User: The target is a HicA family addiction module toxin from a Bacteroidales bacterium: MKFKIKINEDTSFSDIRLELENLRAAPVTEIPLNHLRKIIEFLGASEVPASGSSVRFRHHILDDHPYYHGYFQIHKIHKGGDKDQIKKNDYSRILHPTLITIIELLEK
The starting nanobody is: EVKLVESGGGLVQPGGSLRLSCAASGSTVTLVVMGWYRQTPGKQRDLVADIGDDGRTNYGDSVKGRFTISRDNTKNTVYLQMNSLKPEDTAVYYCYGFNSDNEPYWGQGTQVTVSS

Predicted complex (target, then binder):
Amino acid sequence: MKFKIKINEDTSFSDIRLELENLRAAPVTEIPLNHLRKIIEFLGASEVPASGSSVRFRHHILDDHPYYHGYFQIHKIHKGGDKDQIKKNDYSRILHPTLITIIELLEK
Amino acid sequence: EVKLVESGGGLVQPGGSLRLSCAASGSTVTLVVMGWYRQTPGKQRDLVADIGDDGRTNYGDSVKGRFTISRDNTKNTVYLQMNSLKPEDTAVYYCYGFNSDNEPYWGQGTQVTVSS
Repeated sequence: MKFKIKINEDTSFSDIRLELENLRAAPVTEIPLNHLRKIIEFLGASEVPASGSSVRFRHHILDDHPYYHGYFQIHKIHKGGDKDQIKKNDYSRILHPTLITIIELLEK
Repeated sequence: EVKLVESGGGLVQPGGSLRLSCAASGSTVTLVVMGWYRQTPGKQRDLVADIGDDGRTNYGDSVKGRFTISRDNTKNTVYLQMNSLKPEDTAVYYCYGFNSDNEPYWGQGTQVTVSS
């Protein structure tokens, strides 16, 4: 599966929403962590330190959110180097709705 | 349903010590990470420390060497021993955790005030 989005200064929230749906619909079991990092960082989140296999992010738009209080995370499947992966099911159930929430808050 | 309840906050003089506790009540669910963030008014919550169910720890730079996090998995409880306290440690300390599905849980917070 080739992950095709090019993120640059012309990338829109509609482009990101389309990629997030393409990832949810993809016939794969895992998604490259670095691909998701690019999307998450484009939306304005910063990766923060976390224990173990946790990959945690902070976004200021979530600071007053009663569920997130500024932070969200996902577990990586350790493959080494730049090859770490995220389970597609975890992306679909956890990260996808979180990133959609961030986009919706940013568009207000 | 998991509820996090903090205790042990209070007023202490500079150089003093406090021990915070946080219990996950009503829980048969293992929290794979438990720990503490702290917040001063108008600022984001900042990492103090966290600990995984495997015992690995992560500390904020400003507390390394002074604070020690520990965990009792049989009681679903995390502890923070705070030594050599400074006025800049004054904050609301929030217990937090993530379960195996990466769902966040946050406590209500306990005030720690370090003042002469």
Where do they meet?

Model: The binder covers target strands carrying R56, R58 and Y71 to H75, plus nearby loops and helical I94. Binder Y37, D50, Y96 and F98 surround target R56, while CDR3 also reaches target Y67, H75 and I94. Numbering is sequential, not an antibody scheme. All structures and effects come from computational predictions, not measurements.

User: Can I order V33E without worrying about losing binding?

Model: Yes, predicted binding holds steady. In CDR1, valine grazes target S54 and R56; glutamate forms a salt bridge with R56 and hydrogen bonds to S51, S54 and Q73. Burying a charge may offset these gains. The starting design remains the current lead.

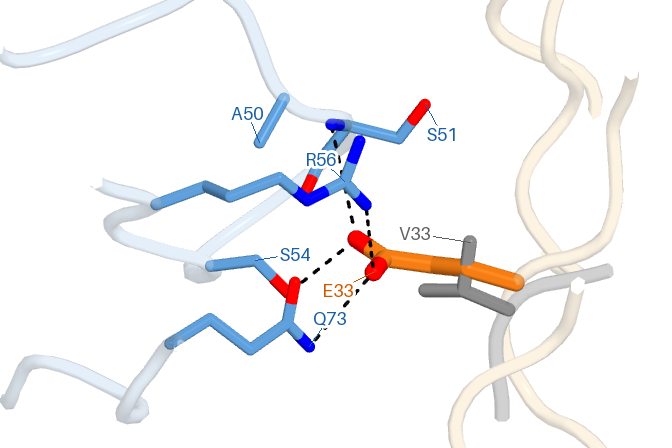
V33E near target S51, S54, R56 and Q73, with the old side chain gray, the new orange and target residues blue. Dashes in these pictures mark polar contacts in a single prediction; the text goes by what most predictions agree on, which may be fewer bonds.

User: How does N99S affect the bound state?

Model: The modelled bound state is essentially unaltered. Either residue at this CDR3 position only brushes target H75.

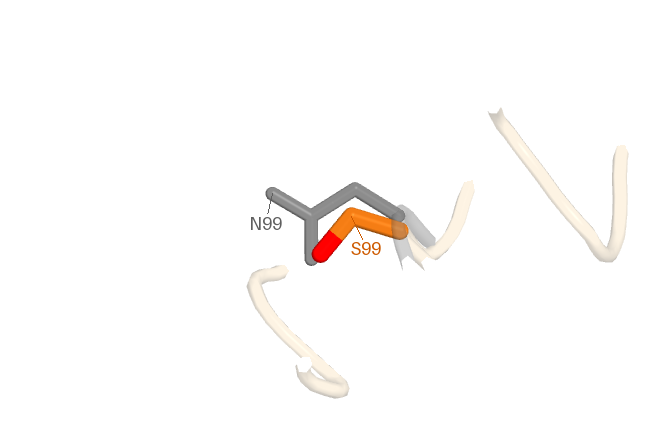
N99S, with no target residue close enough to draw.

User: Does D101N strengthen binding?

Model: No, predicted binding stays about the same. This CDR3 aspartate skims target I94, and neutral asparagine merely skims R93 too.

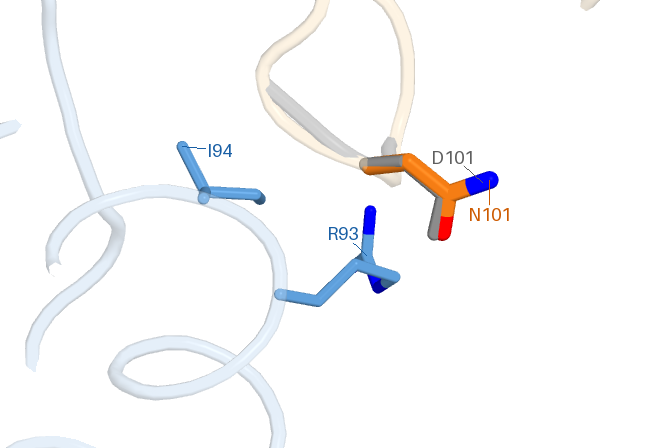
D101N beside target R93 and I94.

User: Should V33E+S100E+N102S go into affinity maturation?

Model: Yes, it seems to boost predicted binding and becomes the current lead. Binder E33 engages target S51, S54 and R56, while position 100 still hardly meets H75. In CDR3, S102 rests against target Q73 and I94 but gives up asparagine's hydrogen bonds to Q73 and H75. Binder N58 gains hydrogen bonds to target A50 and S51. V33E alone is neutral, but this trial cannot assign the credit.

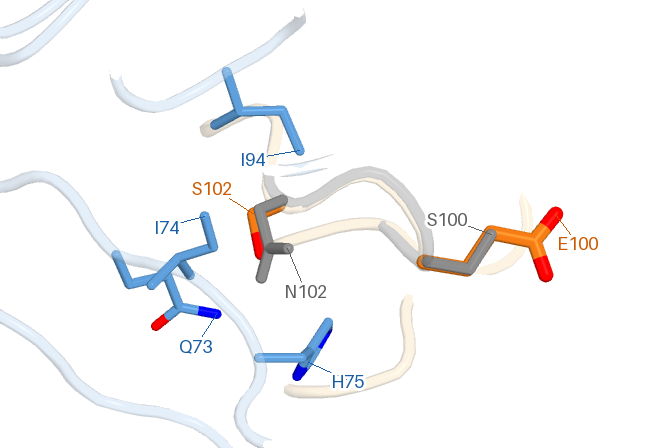
S100E+N102S with target Q73, I74, H75 and I94.

User: Which direction does binding move with D101N now?

Model: Nowhere; the prediction stays flat. Binder D101 now has a salt bridge to target R93, which asparagine loses, so that pairing appears dispensable.

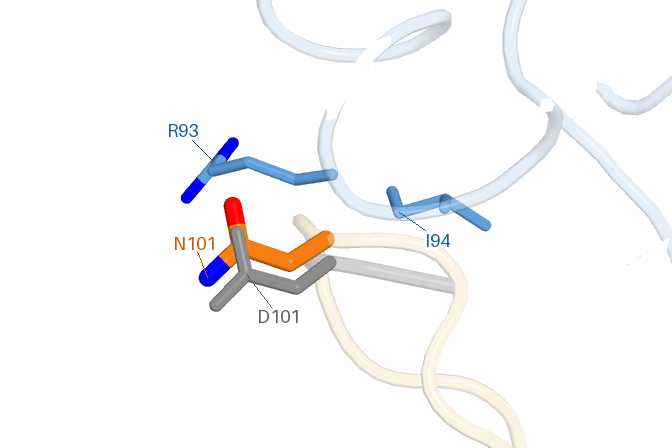
D101N near target R93 and I94.

User: What's the likely effect of N58I?

Model: A large predicted gain in binding, so it joins the current lead. This CDR2 position trades hydrogen bonds to target A50 and S51 for packing against P49 and A50. Those nonpolar residues plausibly suit a hydrophobic neighbour, which sheds water more easily than an amide. Elsewhere, binder Q44 loses its hold on target R58.

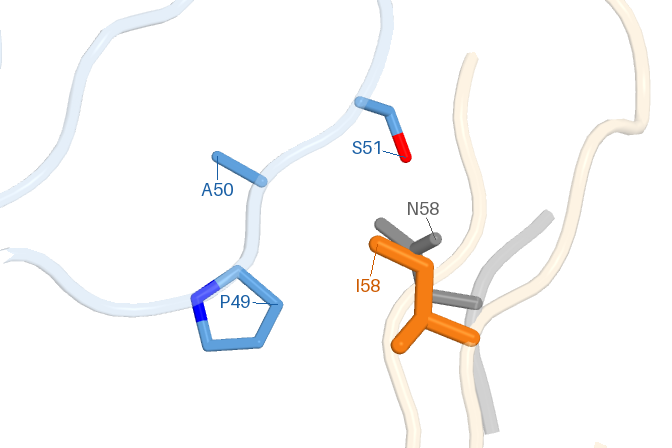
N58I beside target P49, A50 and S51.

User: Can I order P104Q without risking binding?

Model: Yes, binding is expected to improve, and the mutation is kept. In CDR3, proline simply leans on target Y67. Glutamine preserves that contact, hydrogen bonds to the backbone of target Y67 and Y71, and bonds to Y67 through its own backbone. Hydrogen bond donors, which proline lacks, may explain the gain. Binder Q44 also regains target R58, though binder Y96 loses its bond to target R56.

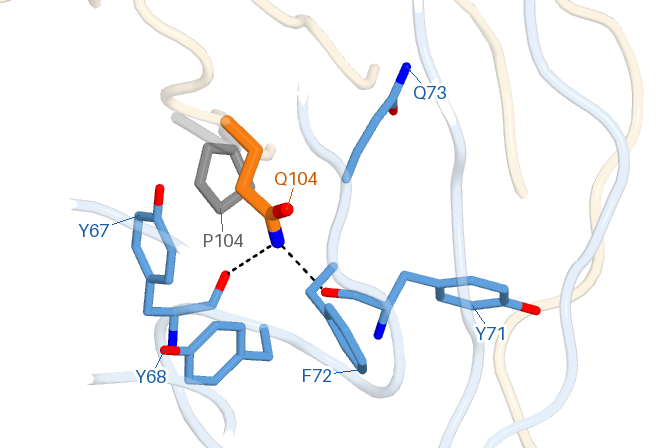
P104Q with target Y67, Y68, Y71 and Q73.

User: How would you characterise the impact of D101E on the bound state?

Model: It is predicted to be unaltered. Both residues bond to target R93 through their backbone, so side chain length probably matters little.

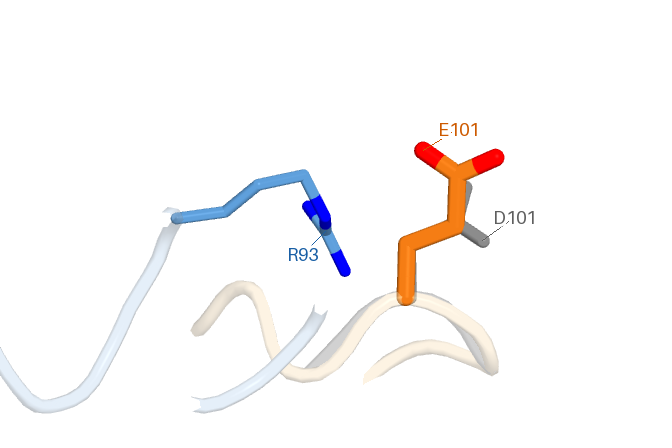
D101E beside target R93.

User: Does F98I+N99D+Q104K strengthen binding?

Model: No, predicted binding gets far weaker. Binder F98 lies against target S54, Q73, I74 and H75, whereas isoleucine reaches only Q73. Binder D99 retains the backbone bond to target H75. Lysine loses glutamine's bonds to the target backbone and brings positive charge near target R56. Lost packing and repulsion could both contribute.

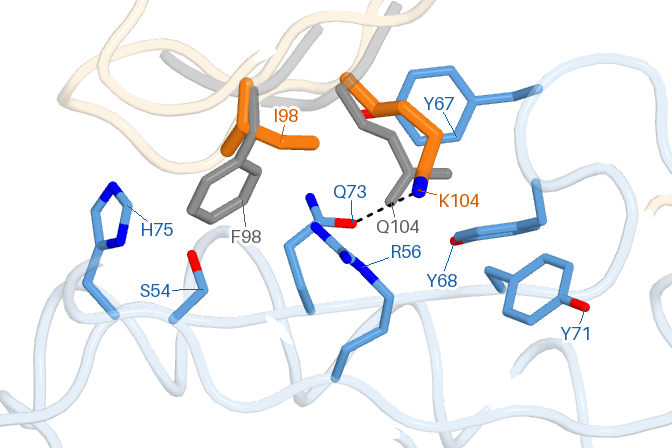
F98I+Q104K with target S54, R56, Y67, Q73 and H75.

User: Should T28I+V32T+I58N go into affinity maturation?

Model: It's optional; computed binding seems unaffected, and the current lead stays. In CDR1, position 28 has no lasting target contact either way, while T32 turns a glancing contact with target H75 into packing and a hydrogen bond. Binder N58 loses isoleucine's packing against target P49 and A50. That gain and loss may cancel.

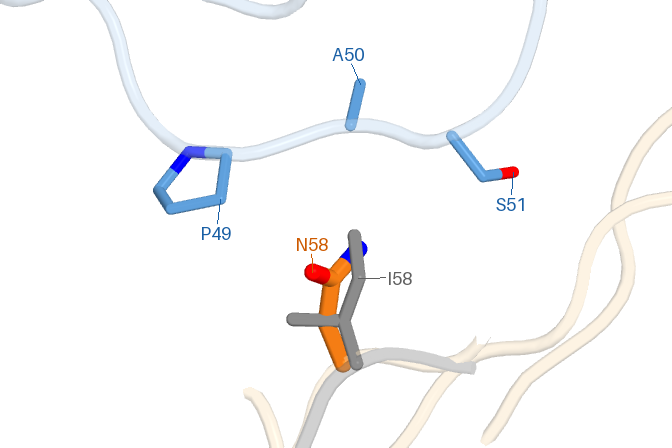
I58N beside target P49, A50 and S51.

User: Which way does binding move with N99S on this lead?

Model: It stays flat in the prediction. The bond to target H75 uses the binder's backbone, which serine supplies equally well.

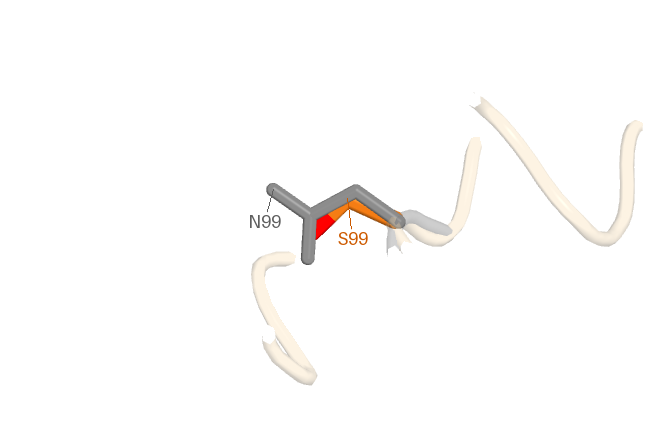
N99S, with no target residue within drawing range.

User: What's the likely effect of I58V?

Model: No real change in predicted binding. Packing shifts from target P49 and A50 to S51, and binder G52 gains a backbone bond to target S51. A smaller hydrophobic residue seems acceptable, but isoleucine stays.

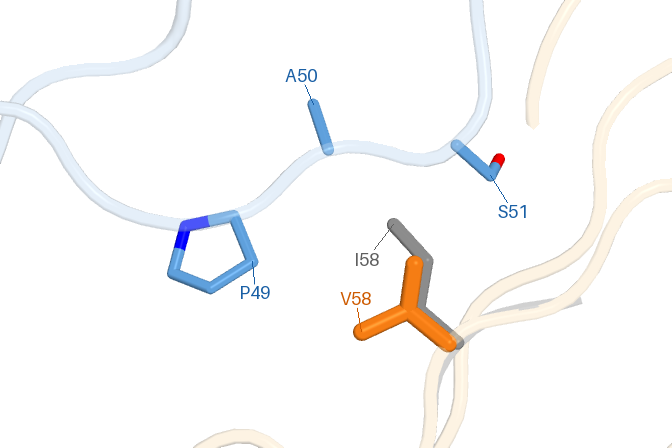
I58V near target P49, A50 and S51.

User: Can I order Y96W+F98V+S102G without losing binding?

Model: Yes, binding is expected to hold steady. Tryptophan swaps a hydrogen bond to target Q73 for packing against R56. Valine keeps only target Q73 and H75, and glycine replaces serine's contacts with a backbone bond to Q73. Binder E33 and D50 lose their salt bridges to target R56. The changes may balance, and none is kept.

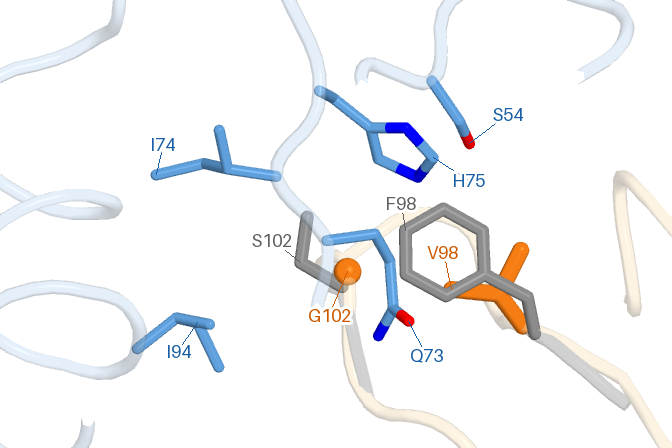
F98V+S102G with target S54, Q73, I74, H75 and I94.

User: What does S102H do to the bound state?

Model: The modelled bound state is destabilised. Serine nestles against target I74 and I94 and bonds to the H75 backbone. Histidine loses that bond and reaches target D90, while binder N99 and W106 lose bonds to target H75 and Y67, respectively. Its bulk may displace CDR3.

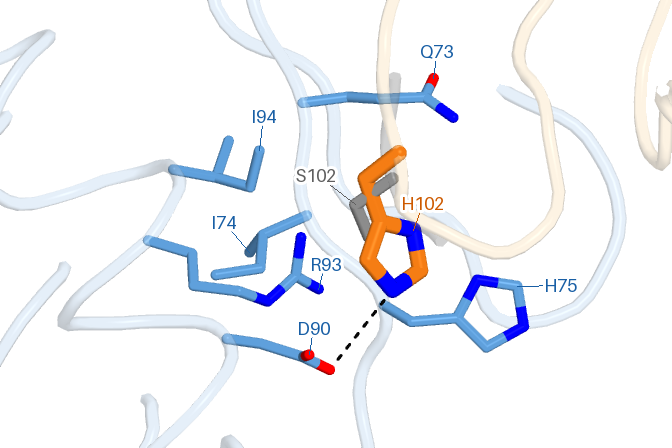
S102H among target I74, H75, D90 and I94.

User: Does D50E+F98T+E103F strengthen binding?

Model: No, predicted binding is about the same, so the current lead stands. In CDR2, E50 keeps the salt bridge to target R56 and adds bonds to S51. Threonine retains only target Q73, while F103 settles against target R93 and I94, where glutamate makes little contact. Binder E33 loses its salt bridge. New contacts may compensate for lost ones.

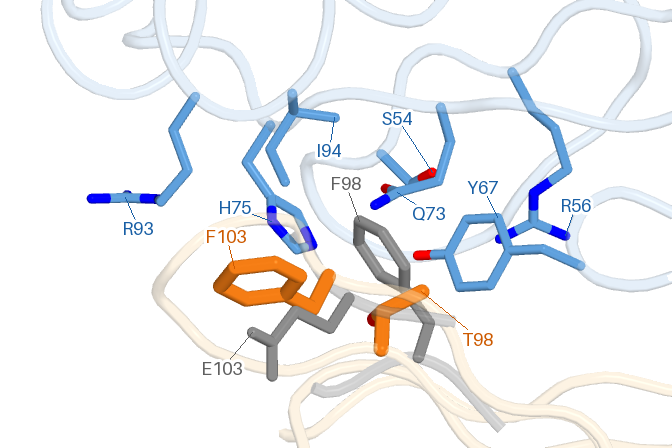
F98T+E103F with target S54, Q73, H75, R93 and I94.

User: Should S102N go into affinity maturation?

Model: No, it seems to undermine predicted binding. Asparagine keeps serine's contacts and adds hydrogen bonds to target H75 and D90, yet binder N99 and W106 lose the same bonds as with histidine. This suggests that fitting the space matters more here than extra bonds.

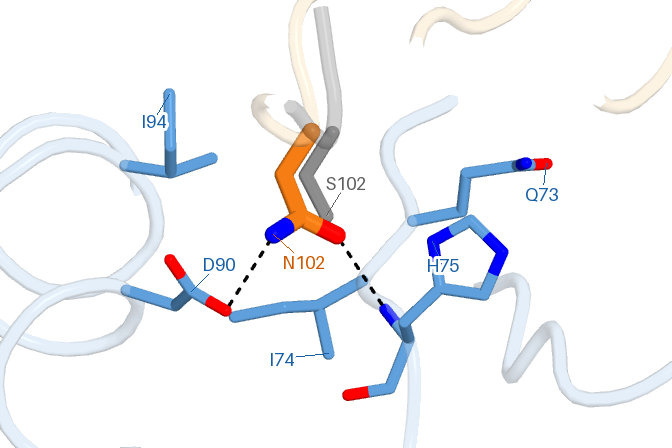
S102N among target I74, H75, D90 and I94.

User: Which direction does binding move with N99H+E100S+Q104A?

Model: Downward, by prediction. Binder H99 loses the backbone bond to target H75, and position 100 remains peripheral. Alanine gives up glutamine's bonds to target Y67 and Y71 and scarcely reaches Y67. Either loss could contribute; the trial doesn't separate them.

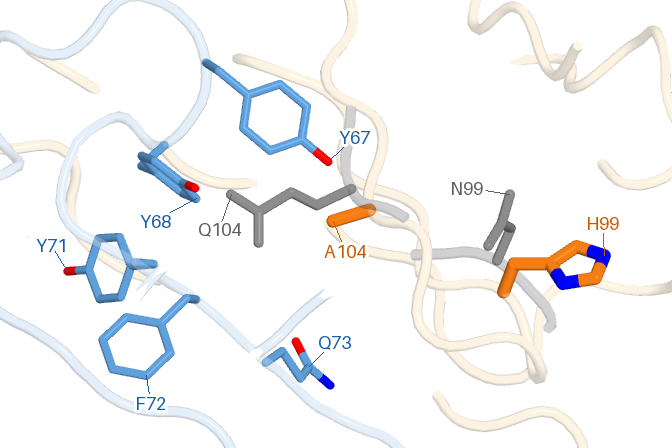
N99H+Q104A with target Y67, Y68, Y71 and Q73.

User: Which design is best overall?

Model: V33E+N58I+S100E+N102S+P104Q, predicted to bind far better than the start: EVKLVESGGGLVQPGGSLRLSCAASGSTVTLVEMGWYRQTPGKQRDLVADIGDDGRTIYGDSVKGRFTISRDNTKNTVYLQMNSLKPEDTAVYYCYGFNEDSEQYWGQGTQVTVSS

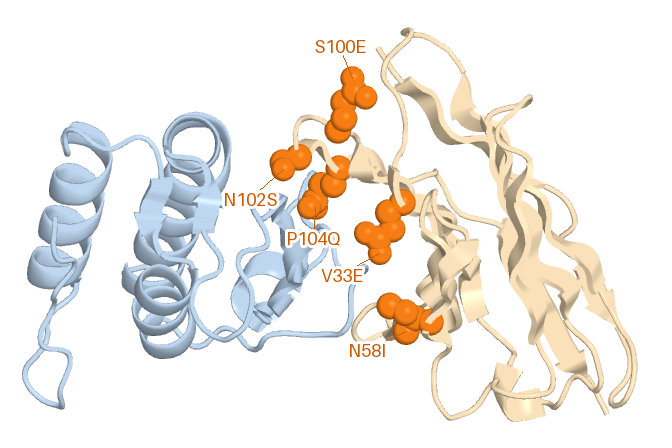
The final complex, target pale blue and binder pale orange, with side chains that differ from the start as orange spheres.

User: What does this target want from a binder?

Model: The predictions favor a hydrophobic residue at binder position 58, against the target's P49 to S51 loop; a small residue at 102, beside target I74 and I94; and glutamine at 104, bonding to the backbone of target Y67 and Y71.

Around these, acidic binder E33 and D50 pair with target R56, and framework Y37, Q44, R45 and W106 hold target R56, R58, H69 and Y71. Binder F98 covers target Q73 to H75, though smaller residues are tolerated in some combinations. Binder position 101 accepts similar polar residues.

The predictions argue against enlarging binder position 102 and, less conclusively, against combinations that replace Q104 with alanine or with a lysine near target R56. Extra hydrogen bonds or salt bridges alone do not reliably improve predicted binding.